The target is an 8-oxo-dGTP diphosphatase from Bacillota, an enzyme that breaks down an oxidized nucleotide before it can enter DNA. The site combines hydrophobic and aromatic side chains on strands with acidic loop residues and a helix that is part greasy, part charged.

Target sequence: MKQVTAAIIRQDNKVLIAQRAADDECGLLWEFPGGKLEEGETPEECITREIKEELNLDVEVIDIFTTSIYRYNSQDIKFTVFNVRLIGGNLRLNVHNQVKWVDINQLKNYNFMPADIEFVEKLVRDV

Starting minibinder, 66 residues: DSDDSESEEEAEARELAQEMMDRYRRIFGTDDPEAMQQYVRLFLYFLRGFFSDDFADAMLNFVASQ

This is the structural model for those sequences.
Amino acid sequence: MKQVTAAIIRQDNKVLIAQRAADDECGLLWEFPGGKLEEGETPEECITREIKEELNLDVEVIDIFTTSIYRYNSQDIKFTVFNVRLIGGNLRLNVHNQVKWVDINQLKNYNFMPADIEFVEKLVRDV
Amino acid sequence: DSDDSESEEEAEARELAQEMMDRYRRIFGTDDPEAMQQYVRLFLYFLRGFFSDDFADAMLNFVASQ
Repeated sequence: MKQVTAAIIRQDNKVLIAQRAADDECGLLWEFPGGKLEEGETPEECITREIKEELNLDVEVIDIFTTSIYRYNSQDIKFTVFNVRLIGGNLRLNVHNQVKWVDINQLKNYNFMPADIEFVEKLVRDV
Repeated sequence: DSDDSESEEEAEARELAQEMMDRYRRIFGTDDPEAMQQYVRLFLYFLRGFFSDDFADAMLNFVASQ
């Protein structure tokens, strides 16, 4: 099984979204920050590492917001999206073009990466 | 020399491509072929390293044939 993690980082009624770099083939699309699981790490370790590497932020995992599974015959791809709490760090954009704190009801105004669109839909529905 | 040319990998790629297209239609309410192909390309690009080049090509070929 291949795994990808992402984080819903909340402050008040806003969530943090990040815009992919312009020179990426997915350039300028928005995402919830995260990345691919590395060998020997848990999904919780993965998301903590990715947020630190990409944004220089320290987060604490609260729980799982949602999962999404793409199944094909020989192996699954699992996305695990965590609710996290921002506990420290100093924001630095190590890979992203920009970030924004956005009200959940405004998320539909942004063009998201394919997998993240379903997470936006769930966030909007749950409000 | 057989007409049974479909590989297991091609069948898997077709199934995942179909799932991606169904998700696109549900999310966007439309059937724009160019936008749908781009949606699949972005998915494959994000997940590069999870799929062989042959698998990714089979997905994109299937989507283009729709």

All structures and binding changes here are computed predictions, not measurements. Each step edits the parent sequence, meaning the best binder so far.

Step 1 changes Leu16 to Tyr in the binder's first helix, where leucine rests against the target's Tyr70. The predicted effect on binding is unfavorable. The variant cannot be placed reliably on the target, so crowding by the larger ring is only a guess.

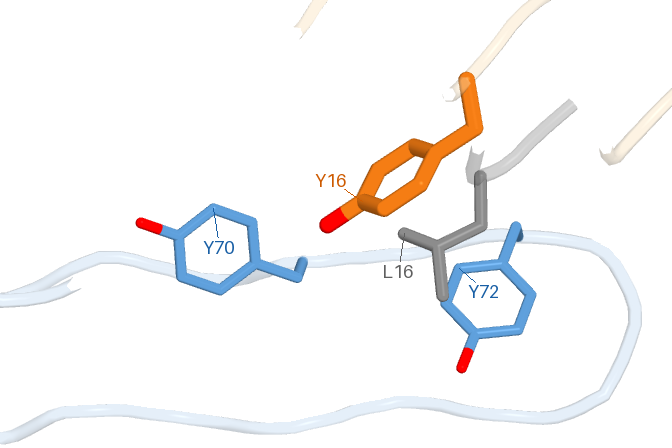
Leu16 to Tyr, with the old side chain gray, the new one orange, and target residues Tyr70 and Tyr72 blue. Each close-up shows one of several predicted models, with close polar atoms joined by dashes; only those that persist from model to model count as bonds in the text.

Step 2 changes Phe51 to Arg in the binder loop after the second helix, where the ring touches target Tyr72 and Ile77. For this variant, predicted affinity declines sharply. No trustworthy complex emerges, but a charged side chain plausibly suits this greasy patch poorly.

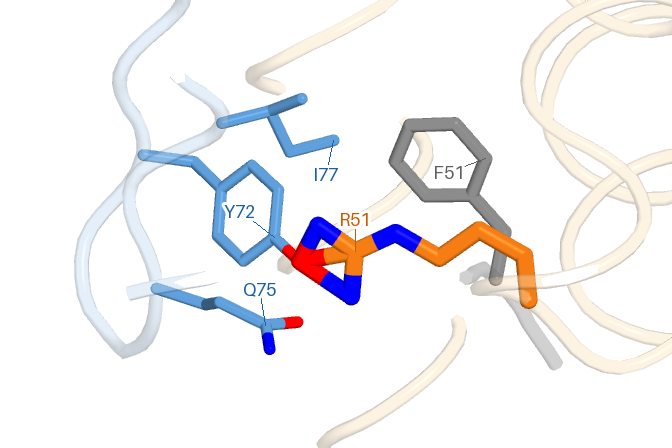
Phe51 to Arg, beside target Tyr72, Gln75 and Ile77.

Step 3 pairs Tyr39 to Ser with Arg48 to Met. The tyrosine, in the second helix, sits on target Pro114, while the loop arginine's backbone hydrogen-bonds to target Lys36. The result is modelled as a looser binder than the parent sequence. Its placement is uncertain, and neither edit can be blamed alone.

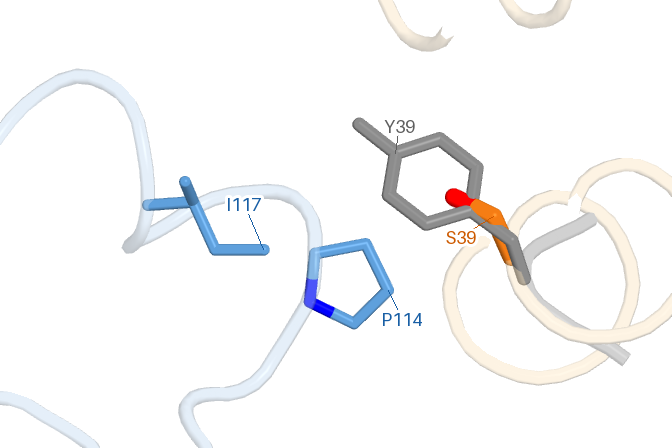
Tyr39 to Ser, near target Pro114 and Ile117.

Step 4 changes Phe46 to Gln in the second helix, replacing a ring that contacts target Val4, Phe79 and Met113. Predicted affinity improves, and the edit is carried forward. Glutamine lies against target Met113 and Ala115, and hydrogen-bonds to Asp116 and the backbone of Ala115. Its amide probably helps by satisfying polar groups that a phenyl ring cannot.

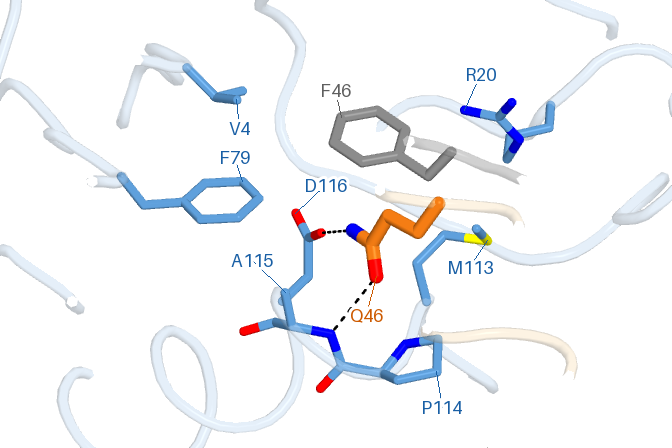
Phe46 to Gln, among target Val4, Phe79, Met113, Ala115 and Asp116.

Step 5 combines Tyr39 to Arg with Arg48 to Phe. The tyrosine touches target Pro114, and the arginine keeps its backbone bond to target Lys36 while sitting near the like-charged target Arg20. The predicted binding outlook is strongly negative. With no dependable structure, the cause remains open, though both failed edits at binder position 39 remove an aromatic ring.

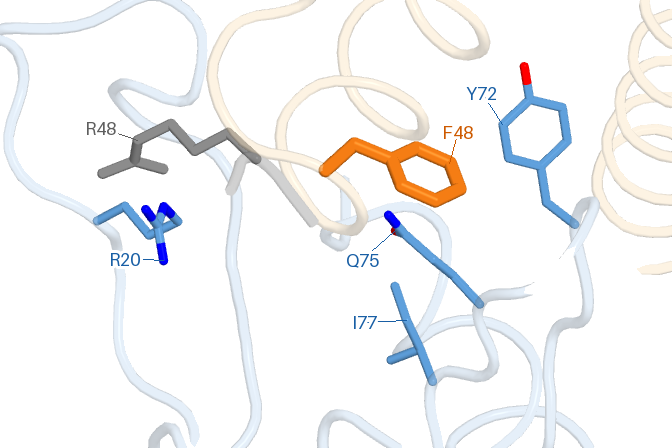
Arg48 to Phe, with target Arg20, Tyr72, Gln75 and Ile77.

Step 6 changes Ile27 to Tyr in the first helix, where isoleucine meets target Ile117 and Glu121. According to the prediction, the binder holds the target better, so Tyr27 joins the parent sequence. It keeps both contacts and reaches target Val120, suggesting that the larger ring covers more of this helix. Binder Tyr39 also gains contact with target Ile117 and a hydrogen bond to the Pro114 backbone.

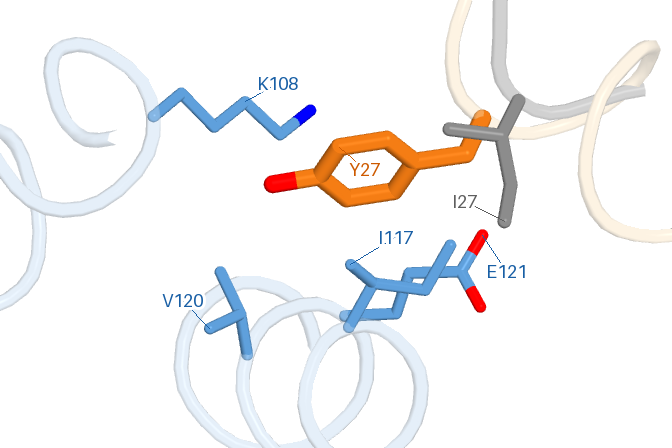
Ile27 to Tyr, facing target Lys108, Ile117, Val120 and Glu121.

Step 7 changes Phe43 to Pro in the second helix, where the ring lies against target Tyr70 and Pro114. The computed effect is highly unfavorable. No reliable binding arrangement is found. Proline removes the ring and lacks the backbone hydrogen a helix relies on, so both packing and fold may suffer.

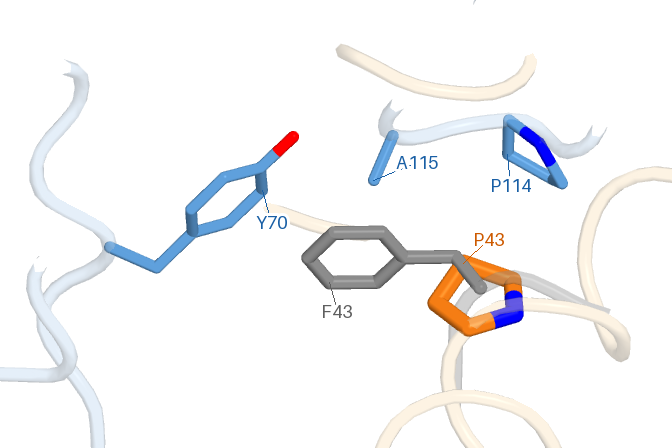
Phe43 to Pro, beside target Tyr70, Pro114 and Ala115.

Step 8 pairs Glu12 to Asp with Tyr45 to Arg. The first-helix glutamate hydrogen-bonds to the backbone of target Asn73. The second-helix tyrosine lies along target Asp24, Glu25 and Cys26, hydrogen-bonding to Asp24. Predicted affinity holds steady, and the parent sequence stays. Aspartate keeps the backbone bond and touches target Tyr72, while arginine touches only target Cys26. Binder Ser52 loses its hydrogen bonds to target Tyr72 as the backbone of binder Phe50 gains one, so the changes may offset each other.

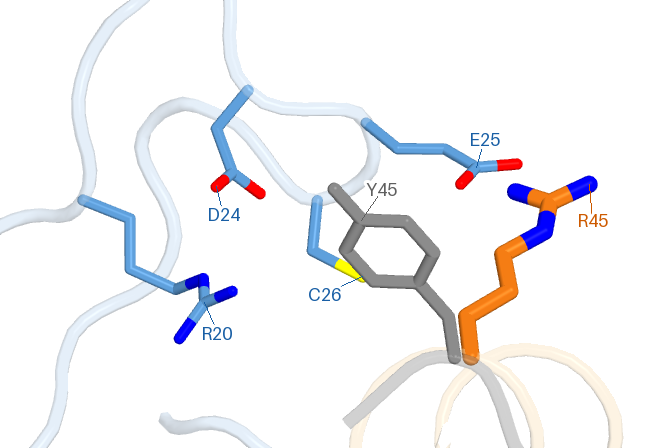
Tyr45 to Arg, near target Arg20, Asp24, Glu25 and Cys26.

Step 9 combines Tyr45 to Asn, facing that same acidic loop, with Leu47 to Phe, where the second-helix leucine touches target Phe79. The variant is expected to bind about as tightly as the parent sequence and is not kept. Asparagine hydrogen-bonds to target Glu25, and phenylalanine spreads across target Val4, Tyr70, Ile77, Phe79 and Ala115. The contacts do not explain why this wider packing brings no gain.

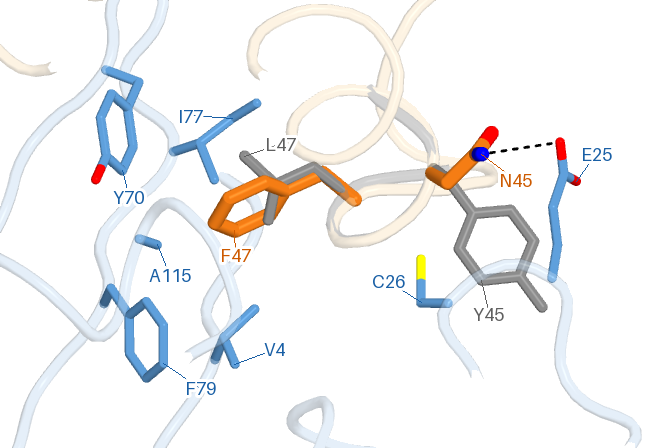
Leu47 to Phe and Tyr45 to Asn, with target Val4, Glu25, Tyr70, Ile77 and Phe79.

Step 10 makes Tyr45 to Arg alone, replacing the ring that runs along target Asp24 to Cys26. Predicted affinity is retained, leaving the parent sequence in place. Arginine now forms a salt bridge with target Glu25, which may make up for the lost tyrosine contacts.

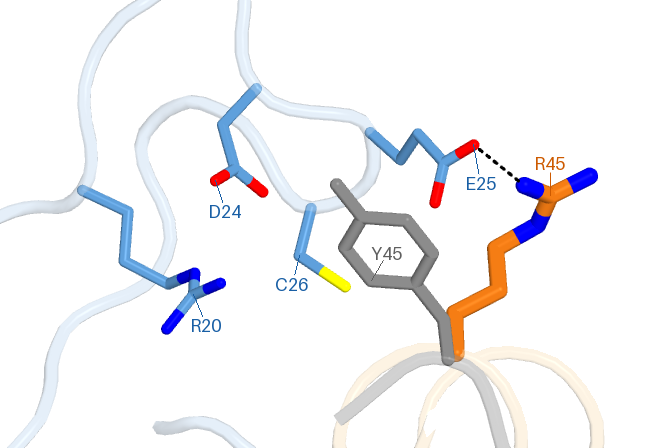
Tyr45 to Arg, beside target Asp24, Glu25 and Cys26.

Step 11 changes Tyr27 to Leu, where the ring covers target Ile117, Val120 and Glu121. The computed outlook for binding is negative. Leucine misses Val120, and binder Tyr39 loses its bond to the target's Pro114 backbone. Like isoleucine before it, leucine seems too short to span this surface.

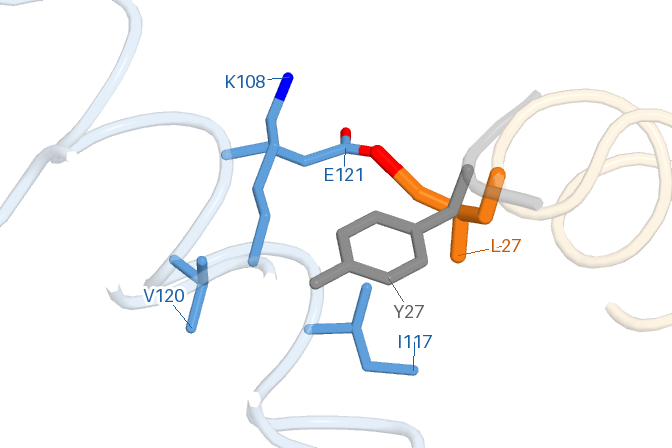
Tyr27 to Leu, facing target Lys108, Ile117, Val120 and Glu121.

Step 12 makes Glu12 to Asp alone, shortening the residue that bonds to the backbone of target Asn73. The prediction has the binder holding the target no better or worse, so the edit is set aside. Aspartate makes the same bond, and apparently either length will do.

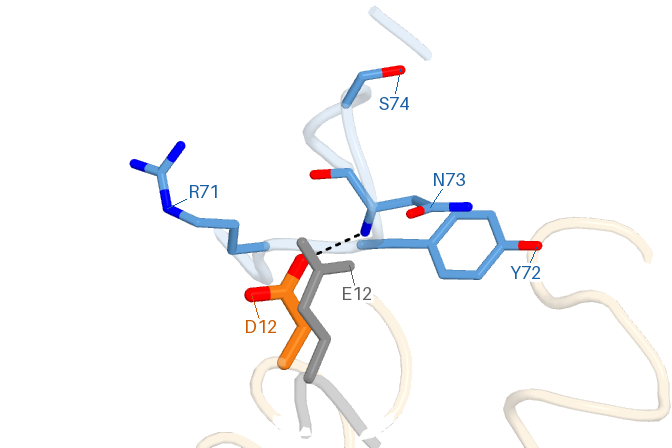
Glu12 to Asp, near target Arg71, Tyr72, Asn73 and Ser74.

Step 13 pairs Arg23 to Glu with Tyr45 to Ile. The first-helix arginine hydrogen-bonds to target Tyr70, touches Ile117 and forms a salt bridge with Glu118, while the tyrosine lines the acidic loop. The pair has essentially no predicted effect and is not kept. Glutamate still touches target Ile117 but sits near the like charges of Glu118 and Glu121, and isoleucine contacts target Glu25 and Cys26. A new salt bridge from binder Arg48 to target Glu25 might compensate, but the contacts do not clearly explain this tolerance.

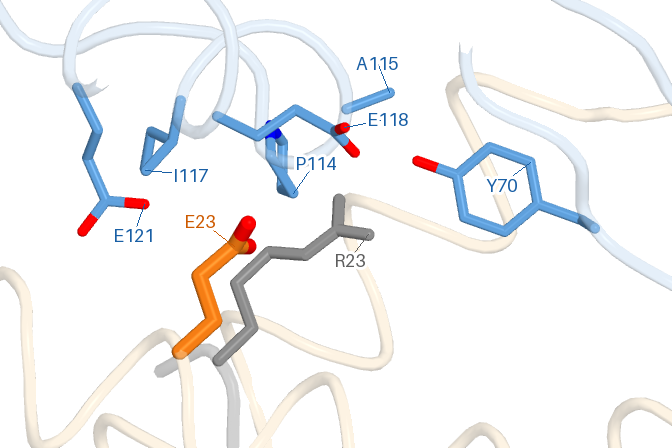
Arg23 to Glu, among target Tyr70, Ile117, Glu118 and Glu121.

Step 14 changes Phe55 to Leu in the third helix, where the ring leans on target Tyr72. Modelled affinity declines. Leucine still touches Tyr72, but may match its aromatic face less well. Binder Ser52 also loses its hydrogen bonds to that tyrosine, although step 8 tolerates the same loss.

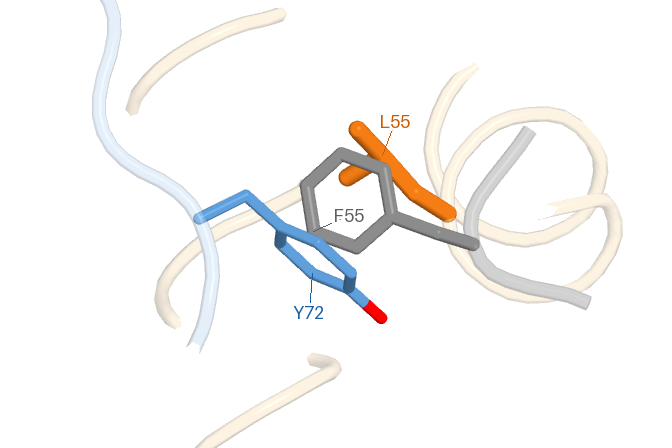
Phe55 to Leu, beside target Tyr72.

Step 15 combines Glu34 to Ala with Tyr39 to Phe, both in the second helix. The glutamate has no consistent target contact, while the tyrosine touches target Pro114 and Ile117 and bonds to the Pro114 backbone. The result is predicted to be a tighter binder, and both edits are carried forward. Phenylalanine keeps the packing without the hydrogen bond, suggesting that the hydroxyl is dispensable. Alanine may stabilize the helix, but the contacts do not explain the gain and neither edit is isolated.

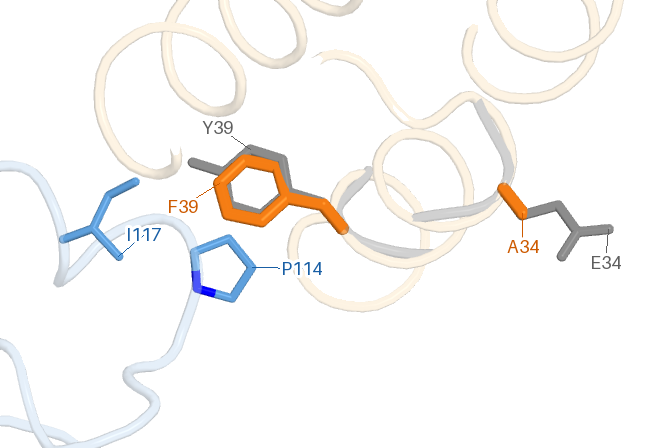
Tyr39 to Phe and Glu34 to Ala, with target Pro114 and Ile117.

Step 16 pairs Tyr27 to Ile with Gln46 to Phe, restoring the starting residues. The tyrosine now spans target Lys108, Ile117, Val120 and Glu121, and the glutamine bonds to target Ala115 and Asp116. Predicted affinity is greatly diminished. Isoleucine reaches only target Ile117 and Glu118, while phenylalanine returns to target Val4, Phe79 and Met113 without the amide's bonds. This agrees with steps 4 and 6, though each edit's share is unknown.

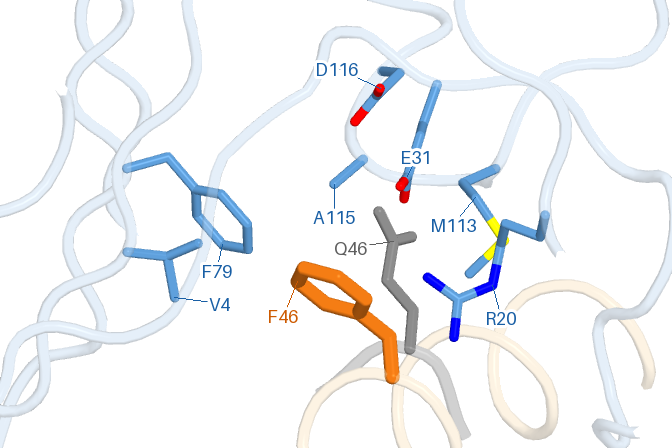
Gln46 to Phe, among target Val4, Phe79, Met113, Ala115 and Asp116.

Step 17 combines Glu12 to Asp with Glu15 to Ala in the first helix. The former bonds to the backbone of target Asn73, and the latter has no lasting target contact. The predicted outlook is neutral, and the parent sequence stands. Aspartate preserves the bond and alanine makes no regular contact either, which probably explains why little changes.

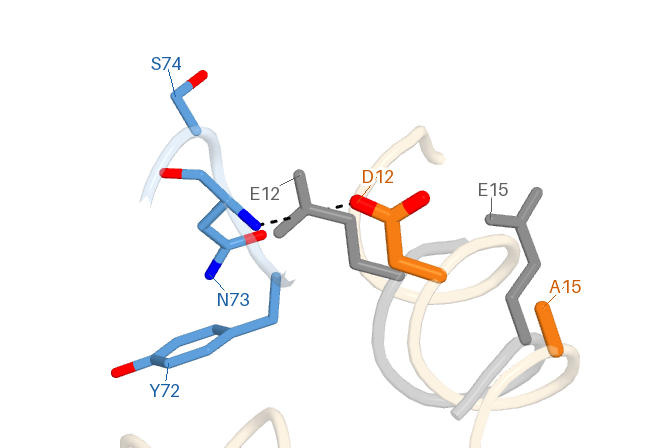
Glu12 to Asp and Glu15 to Ala, with target Tyr72, Asn73 and Ser74.

The best design carries Ile27 to Tyr, Glu34 to Ala, Tyr39 to Phe and Phe46 to Gln. It is predicted to bind far better than the starting design, with a confidently modelled interface.

Final sequence: DSDDSESEEEAEARELAQEMMDRYRRYFGTDDPAAMQQFVRLFLYQLRGFFSDDFADAMLNFVASQ

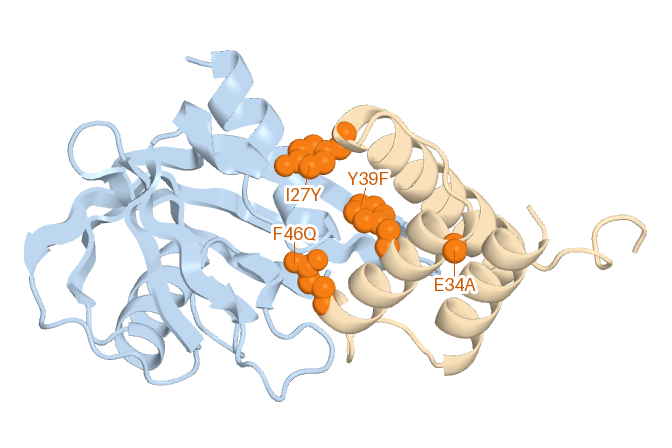
The final complex, with the target pale blue, the binder pale orange, and side chains that differ from the start as orange spheres.

For this target, the predictions most clearly favor glutamine at binder position 46, hydrogen-bonding to target Ala115 and Asp116, and tyrosine at position 27, covering the target helix around Ile117 and Val120. They also favor aromatic rings at binder positions 51 and 55 against target Tyr72, and probably at 39 and 43 around target Pro114. That last point is less certain, since 39 changes only in paired edits and 43 only to proline.

Binder position 12 accepts either acidic residue, and 45 tolerates varied side chains. The predictions argue against tyrosine at 16, isoleucine or leucine at 27, proline at 43, phenylalanine at 46, arginine at 51 and leucine at 55, as well as losing the ring at 39 together with the arginine at 48.